# Substitutions in a minibinder against a bacterial MmcQ/YjbR family DNA-binding protein

Target sequence: MTPATFNAFCRALPATTHVVQWGGAHVWKVGGKVFAIGGWSDDGAGITFKVSDIAYELLKDRPGLRPAPYLASRGLKWIQHFGKPGLPAAELKDYLRQSHTIVAQGLSRKKRMELGLELPAQQKRGEAGSSVARLRP

Starting binder: GEVEVQERLAALFMRAFFDTDIDSPEEQARAANTVLSAMERLFAEYPDSPGFKEQFRDYSLAIRFMLRDDPEIVRRVDAFLARLAAN

Here is the predicted structure of the unmutated complex.
């Protein structure tokens, strides 16, 4: 995933803002809170994103991924995609989307509604029900 | 306990540098000095904690990177890093 592709993907997510800070890092925010950082490393290739506790444990030792430099102490669960083999582009985009969701969920309900963010997965439950007998074609 | 204090320091770090709009060198320096002062107080309280030492080093290096054009901040960070290494 190139810097241009990263920035385009983050820009297309709902209600995002962008600033270049700290000597060229591309900082992406939702509701004023950071969900992704491009170029957060000396090598300039890093894509940094927030994860759940479970995803942190699954990803931190995966080849091409690491605990994010400076952002992986107690209370900070950030992963950096820095090298190969890393994640396929589609999977990395899914984690960037999940980071955006995690951060947006930390906003007040009023703020989320002002930004047009609707997050509950149950509103998208589809035609199959929680009990298979309750849903009909 | 110690873990809760580490989490509060992490929240302070994110708020100071990422979750607050700061646009001027003066605001950036104030943010850096706020976090450095908090770490110095916690170092005095937890001088032998490996978890805090790792956290202090990580955040000190982050500050040094982010404010690399501020010689007073770089000097303060390097002095603190030297204290961590000597302990």

All structures and binding changes described here were predicted by computation, not observed experimentally.

## Met66Arg

Met66, on the binder's third helix, rested against the target's Trp22 and Trp40. After Met66Arg, the binder was predicted to hold the target far more loosely than the starting design did, and the candidate was dropped. No reliable binding arrangement emerged, so its contacts were unknown. A charge was probably a poor replacement for a greasy side chain beside these rings.

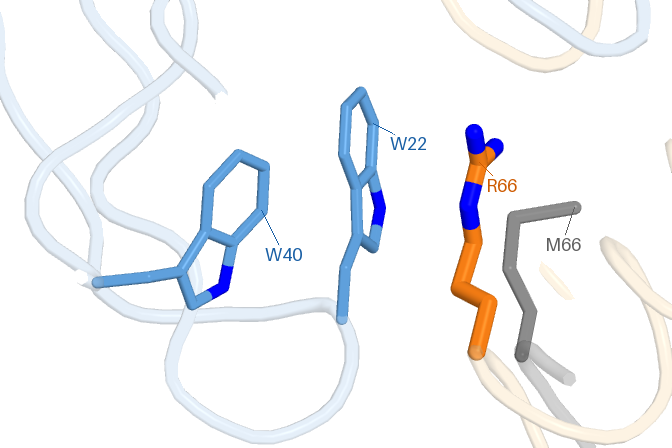
Met66Arg with target Trp22 and Trp40; the old side chain is gray, the new one orange and the target's residues blue. These views use one predicted model apiece and draw its polar contacts as dashes; the text goes by what most predictions agree on, which may be fewer bonds.

## Met14Glu

Met14, on the binder's first helix, lay against the target's Leu76 and Trp78. The Met14Glu candidate's affinity was estimated to be far higher, and it became the working design. Glu14 stayed against Leu76 while adding a salt bridge to target Lys50 and a hydrogen bond to Trp78. Its carboxylate likely satisfied polar partners that methionine could not. Elsewhere, binder Asp21, Gln28 and Asp58 gained contacts.

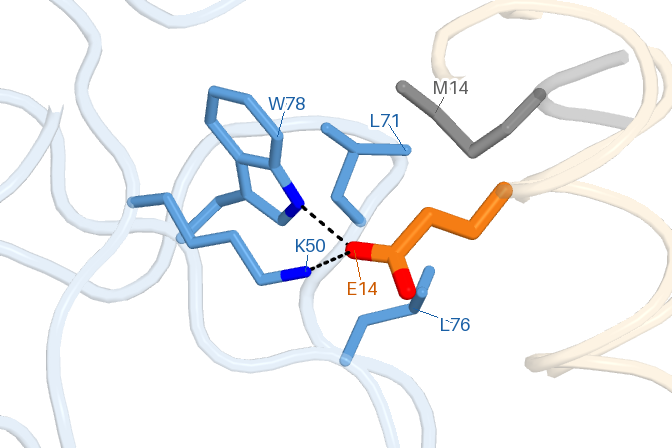
Met14Glu with target Lys50, Leu71, Leu76 and Trp78.

## Ile22Met

Ile22, in a binder loop, only grazed the target's Gln21, Trp22 and Lys29. Ile22Met was a drop, with weaker predicted binding. Methionine still brushed Gln21 and Lys29 but no longer reached Trp22. These faint contacts explained little; isoleucine's branched bulk may have steadied the loop.

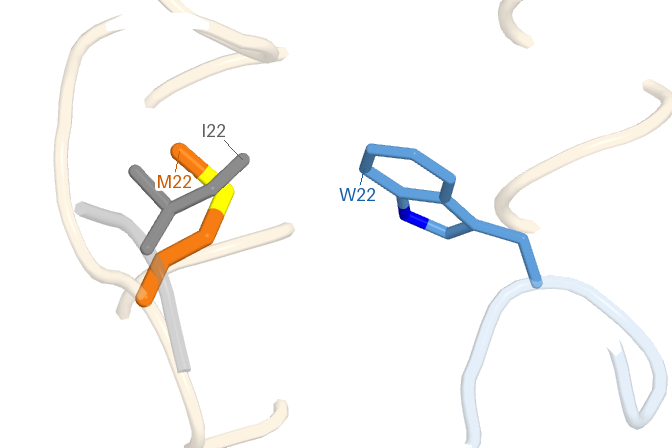
Ile22Met with target Trp22.

## Ala62Tyr

Ala62, on the binder's third helix, sat against the target's Tyr70. After Ala62Tyr, the modelled grip was far looser than the working design's. Tyrosine reached target Leu71 as well, and some contacts formed elsewhere, but binder Glu14 lost its hydrogen bond to Trp78 and binder Phe18 left Trp22. The large ring probably shifted how the binder sat.

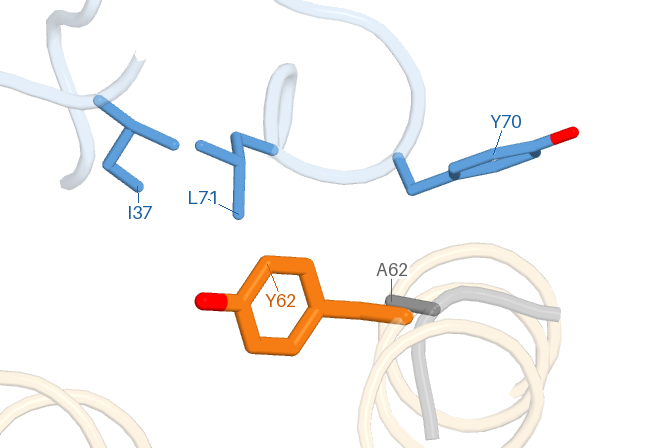
Ala62Tyr with target Ile37, Tyr70 and Leu71.

## Ala62Glu

The next candidate put an acid in place of the same alanine beside target Tyr70. Its affinity was estimated to be far below the working design's. Glu62 still met Tyr70, but binder Phe18, Gln28 and Asp58 lost contacts with target Trp40, Trp22 and Tyr70, respectively. Extra length, perhaps compounded by charge, seemed hard to accommodate.

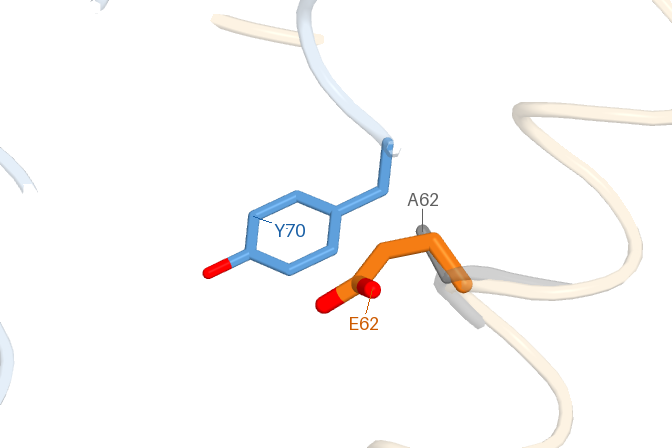
Ala62Glu with target Tyr70.

## Phe17Tyr

Phe17, on the binder's first helix, made glancing contact with the target's Trp22 and Val34. Phe17Tyr was rejected, with far weaker predicted binding. Tyrosine lay more fully against Trp22, but binder Gln28 lost its hydrogen bond there, and binder Phe18 and Met66 left target Trp40. Making room for the hydroxyl may have disturbed these neighbors.

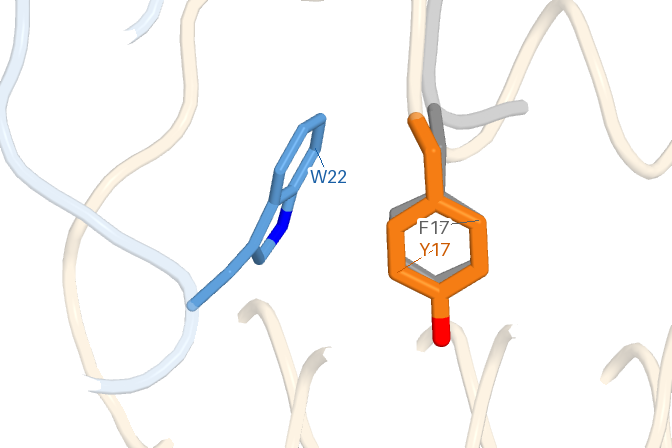
Phe17Tyr with target Trp22.

## Ala62His

Binder Ala62, still resting on target Tyr70, was next replaced with histidine. This candidate was predicted to hold on far more loosely than the working design. His62 touched target Trp40, Tyr70 and Leu71, so broader contact brought no benefit. With aromatic, acidic and polar replacements all faring badly, size was the likeliest common problem.

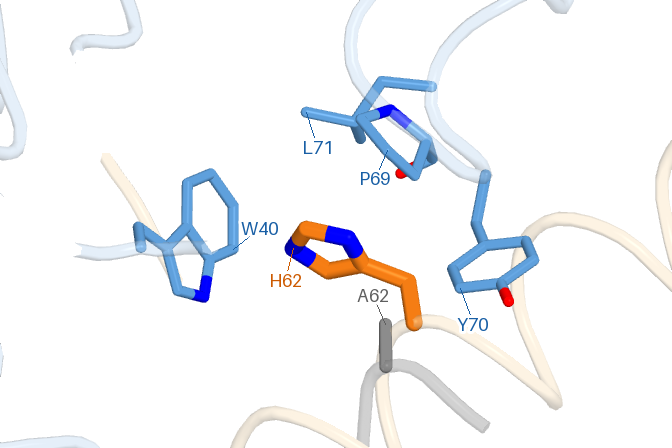
Ala62His with target Trp40, Pro69, Tyr70 and Leu71.

## Gln28Asn

Gln28, on the binder's second helix, hydrogen-bonded to the target's Trp22. The Gln28Asn candidate's estimated affinity was higher, and it became the working design, carrying Glu14 forward. Asn28 bonded to both target Gln21 and Trp22. Binder Phe17 settled against Trp22, and binder Ile22 gained backbone hydrogen bonds with target Gln21 and Lys29. The shorter amide probably let the loop seat better, outweighing a lost salt bridge at binder Asp23 and a lost hydrogen bond at Asp58.

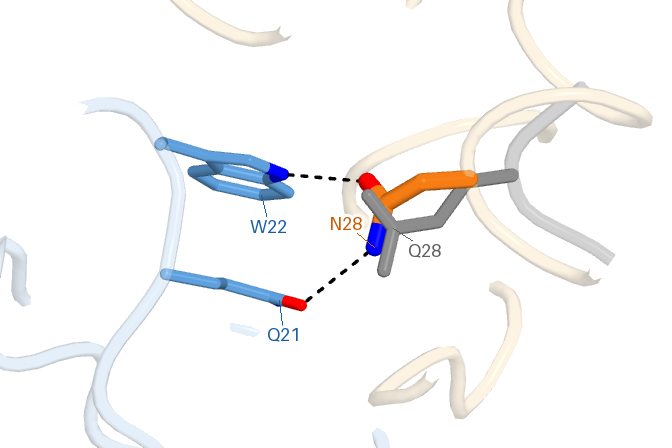
Gln28Asn with target Gln21 and Trp22.

## Ala10Ser

Ala10, on the binder's first helix, leaned on the target's Arg74 and Leu76. Ala10Ser brought no clear gain or loss in predicted binding and was not kept. Serine retained both contacts and hydrogen-bonded to Arg74's backbone, while binder Gln6 and Asp58 also gained hydrogen bonds. These may simply have replaced bonds to water.

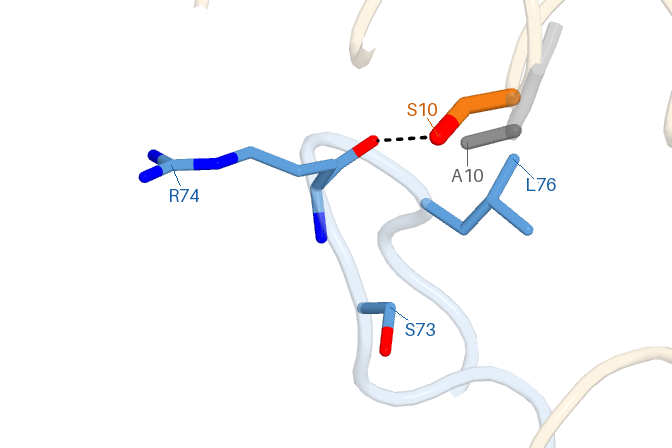
Ala10Ser with target Ser73, Arg74 and Leu76.

## Asp21Leu

Asp21, in the binder's loop, formed a salt bridge with target Lys29 and lay against Gly32. After Asp21Leu, the computed hold was far looser than the working design's. Leucine only skimmed those residues, and binder Ile22 and Asp23 lost contacts with target Gln21 and Val19. The charge pair had probably helped anchor the loop.

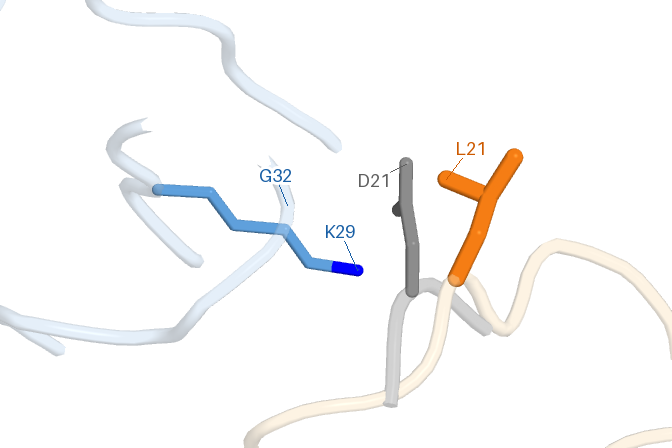
Asp21Leu with target Lys29 and Gly32.

## Met66Val

In the working design, binder Met66 lay against target Trp22. The Met66Val candidate's affinity was estimated to be far lower. As with arginine, no dependable complex was predicted. Being nonpolar was apparently not enough: valine is short and favors helices less, so methionine's flexible reach likely mattered too.

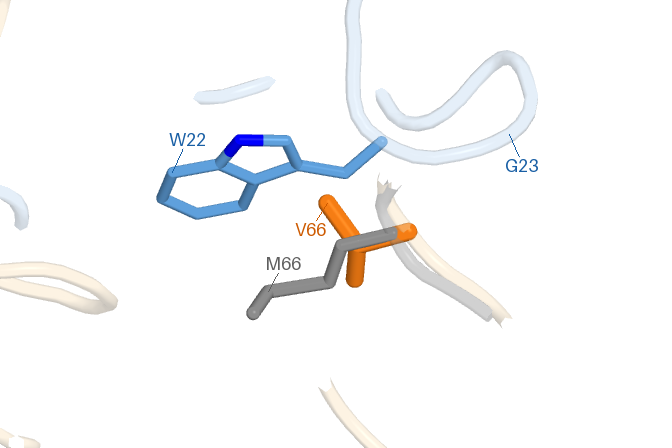
Met66Val, laid onto the earlier design's pose, with target Trp22 and Gly23.

## Leu61Asn

Leu61, on the binder's third helix, touched the target's Tyr70. Leu61Asn was roughly a draw in predicted binding, so leucine stayed. Asparagine kept the contact, suggesting that this position did not depend on a hydrophobic side chain.

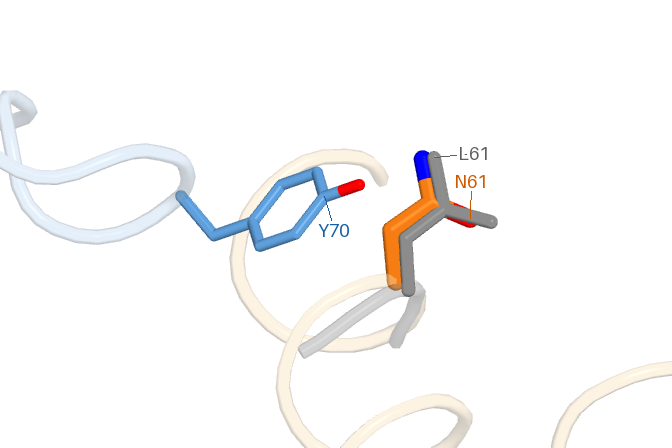
Leu61Asn with target Tyr70.

## Ile22Ala

Binder Ile22 now made backbone hydrogen bonds with target Gln21 and Lys29. After Ile22Ala, the binder was expected to hold on far more loosely than the working design. Alanine merely brushed Lys29, and binder Asp21 lost its salt bridge, although binder Asp19 and Thr20 found new polar contacts. As with methionine, losing the branched side chain may have changed the loop's shape.

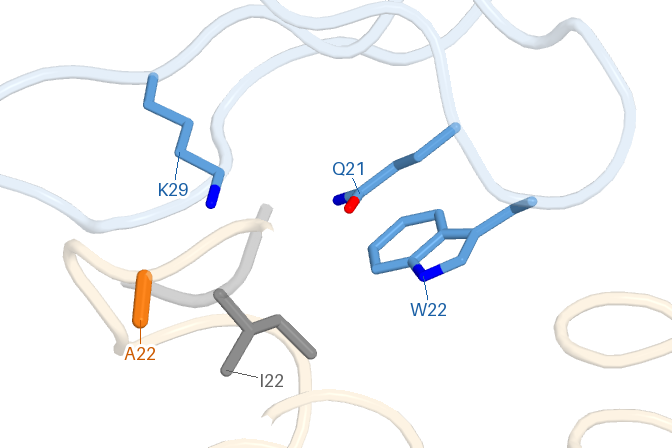
Ile22Ala with target Gln21, Trp22 and Lys29.

## Asp19Trp

Asp19, at the end of the binder's first helix, sat against the target's Lys33. The Asp19Trp candidate's estimated affinity fell far below the working design's. Tryptophan kept that contact and added a backbone hydrogen bond to Lys33, so the contacts did not explain the decline. Removing a negative charge near lysine may have contributed.

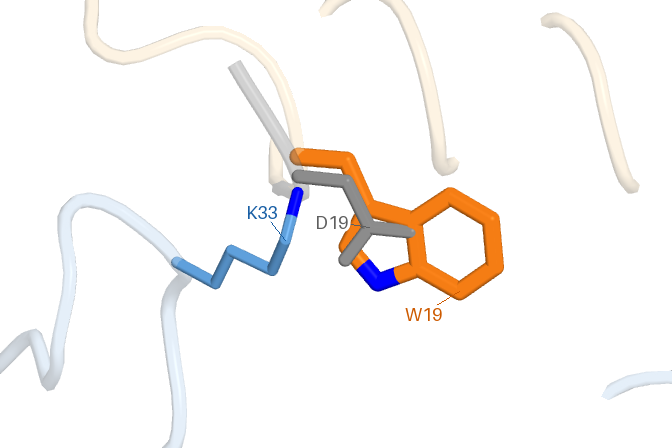
Asp19Trp with target Lys33.

## Thr20Phe

Thr20, in the binder's loop, lay just within reach of target Gly32. Thr20Phe was discarded, with far weaker predicted binding. Phenylalanine only grazed target Gln21 and Lys29, while binder Asp21 left Gly32 and binder Ile22 lost its backbone hydrogen bonds. The bulky ring probably displaced the loop.

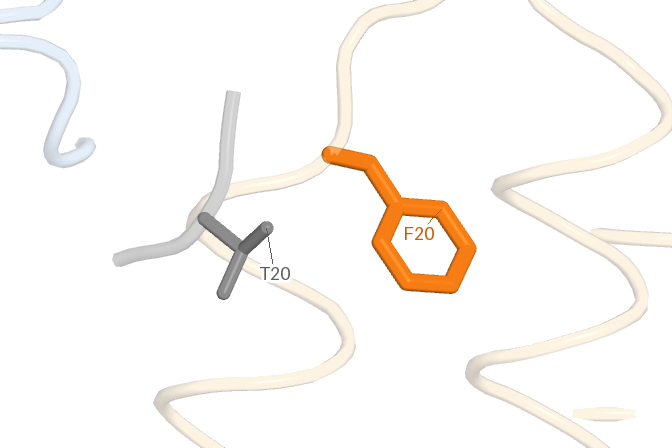
Thr20Phe, with the old binder laid onto the new pose and no target residue close enough to be drawn.

## Phe65Tyr

Phe65, on the binder's third helix, had only marginal contact with target Trp22. After Phe65Tyr, the binder was predicted to hold on about as tightly as the working design, which was retained. Tyrosine's contact was equally faint, and its hydroxyl apparently met neither a partner nor an obstacle.

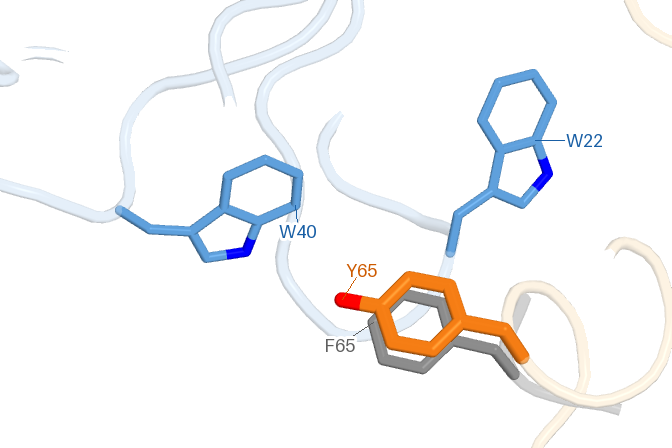
Phe65Tyr with target Trp22 and Trp40.

## Phe18Leu

Phe18, on the binder's first helix, nestled among target Trp22, Val34, Ile37, Leu71 and Trp78, and shared a backbone hydrogen bond with Val34. The Phe18Leu candidate's affinity was estimated to be far below the working design's. Leucine kept that bond but reached neither Ile37 nor Leu71, and binder Ala10 and Asp58 also lost contacts. The smaller side chain likely left this hydrophobic pocket underfilled.

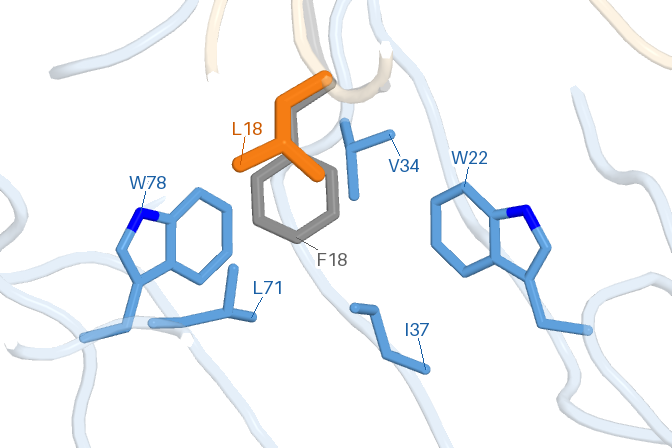
Phe18Leu with target Trp22, Val34, Ile37, Leu71 and Trp78.

## Glu14Arg

Binder Glu14 paired with target Lys50, hydrogen-bonded to Trp78 and rested on Leu76. Glu14Arg was a drop, with weaker predicted binding than the working design. Arginine kept only the Leu76 contact. Like the original methionine, it could not pair with Lys50, supporting the inference that the carboxylate supplied the advantage.

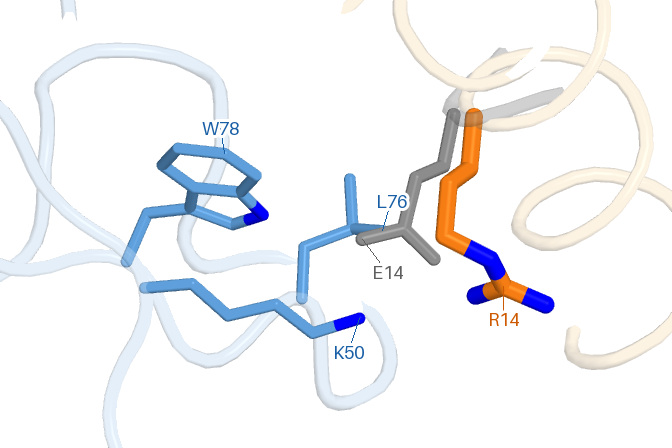
Glu14Arg with target Lys50, Leu76 and Trp78.

## The final design

The best design carried Met14Glu and Gln28Asn. It was predicted to bind far better than the starting design, with a confidently modelled interface.

Final sequence: GEVEVQERLAALFERAFFDTDIDSPEENARAANTVLSAMERLFAEYPDSPGFKEQFRDYSLAIRFMLRDDPEIVRRVDAFLARLAAN

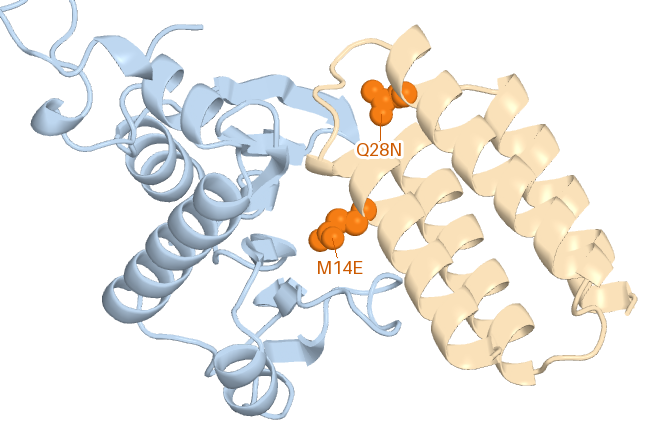
The final complex, with the target pale blue, the binder pale orange and the side chains that differ from the start as orange spheres.

## What this target wants from a binder

The predictions favored a hydrophobic center with well-placed polar partners around it. On the binder, Phe18 filled the pocket between target Trp22, Val34, Ile37, Leu71 and Trp78, while Phe17 and the long, nonpolar Met66 lay against Trp22. Acids suited binder positions 14 and 21, facing target Lys50 and Lys29, and aspartate was preferred to tryptophan at 19, beside Lys33. A short amide at binder position 28 served target Gln21 and Trp22, and the loop did best with a branched isoleucine at 22.

The predictions argued against enlarging binder Ala62 beside target Tyr70, adding bulk at Thr20 or a hydroxyl at Phe17, shrinking Phe18, shortening or charging Met66, and removing the acids. Binder positions 10, 61 and 65 each tolerated the more polar residue tried, without gain. An extra contact was no assurance of better predicted binding, especially when it came at its neighbors' expense.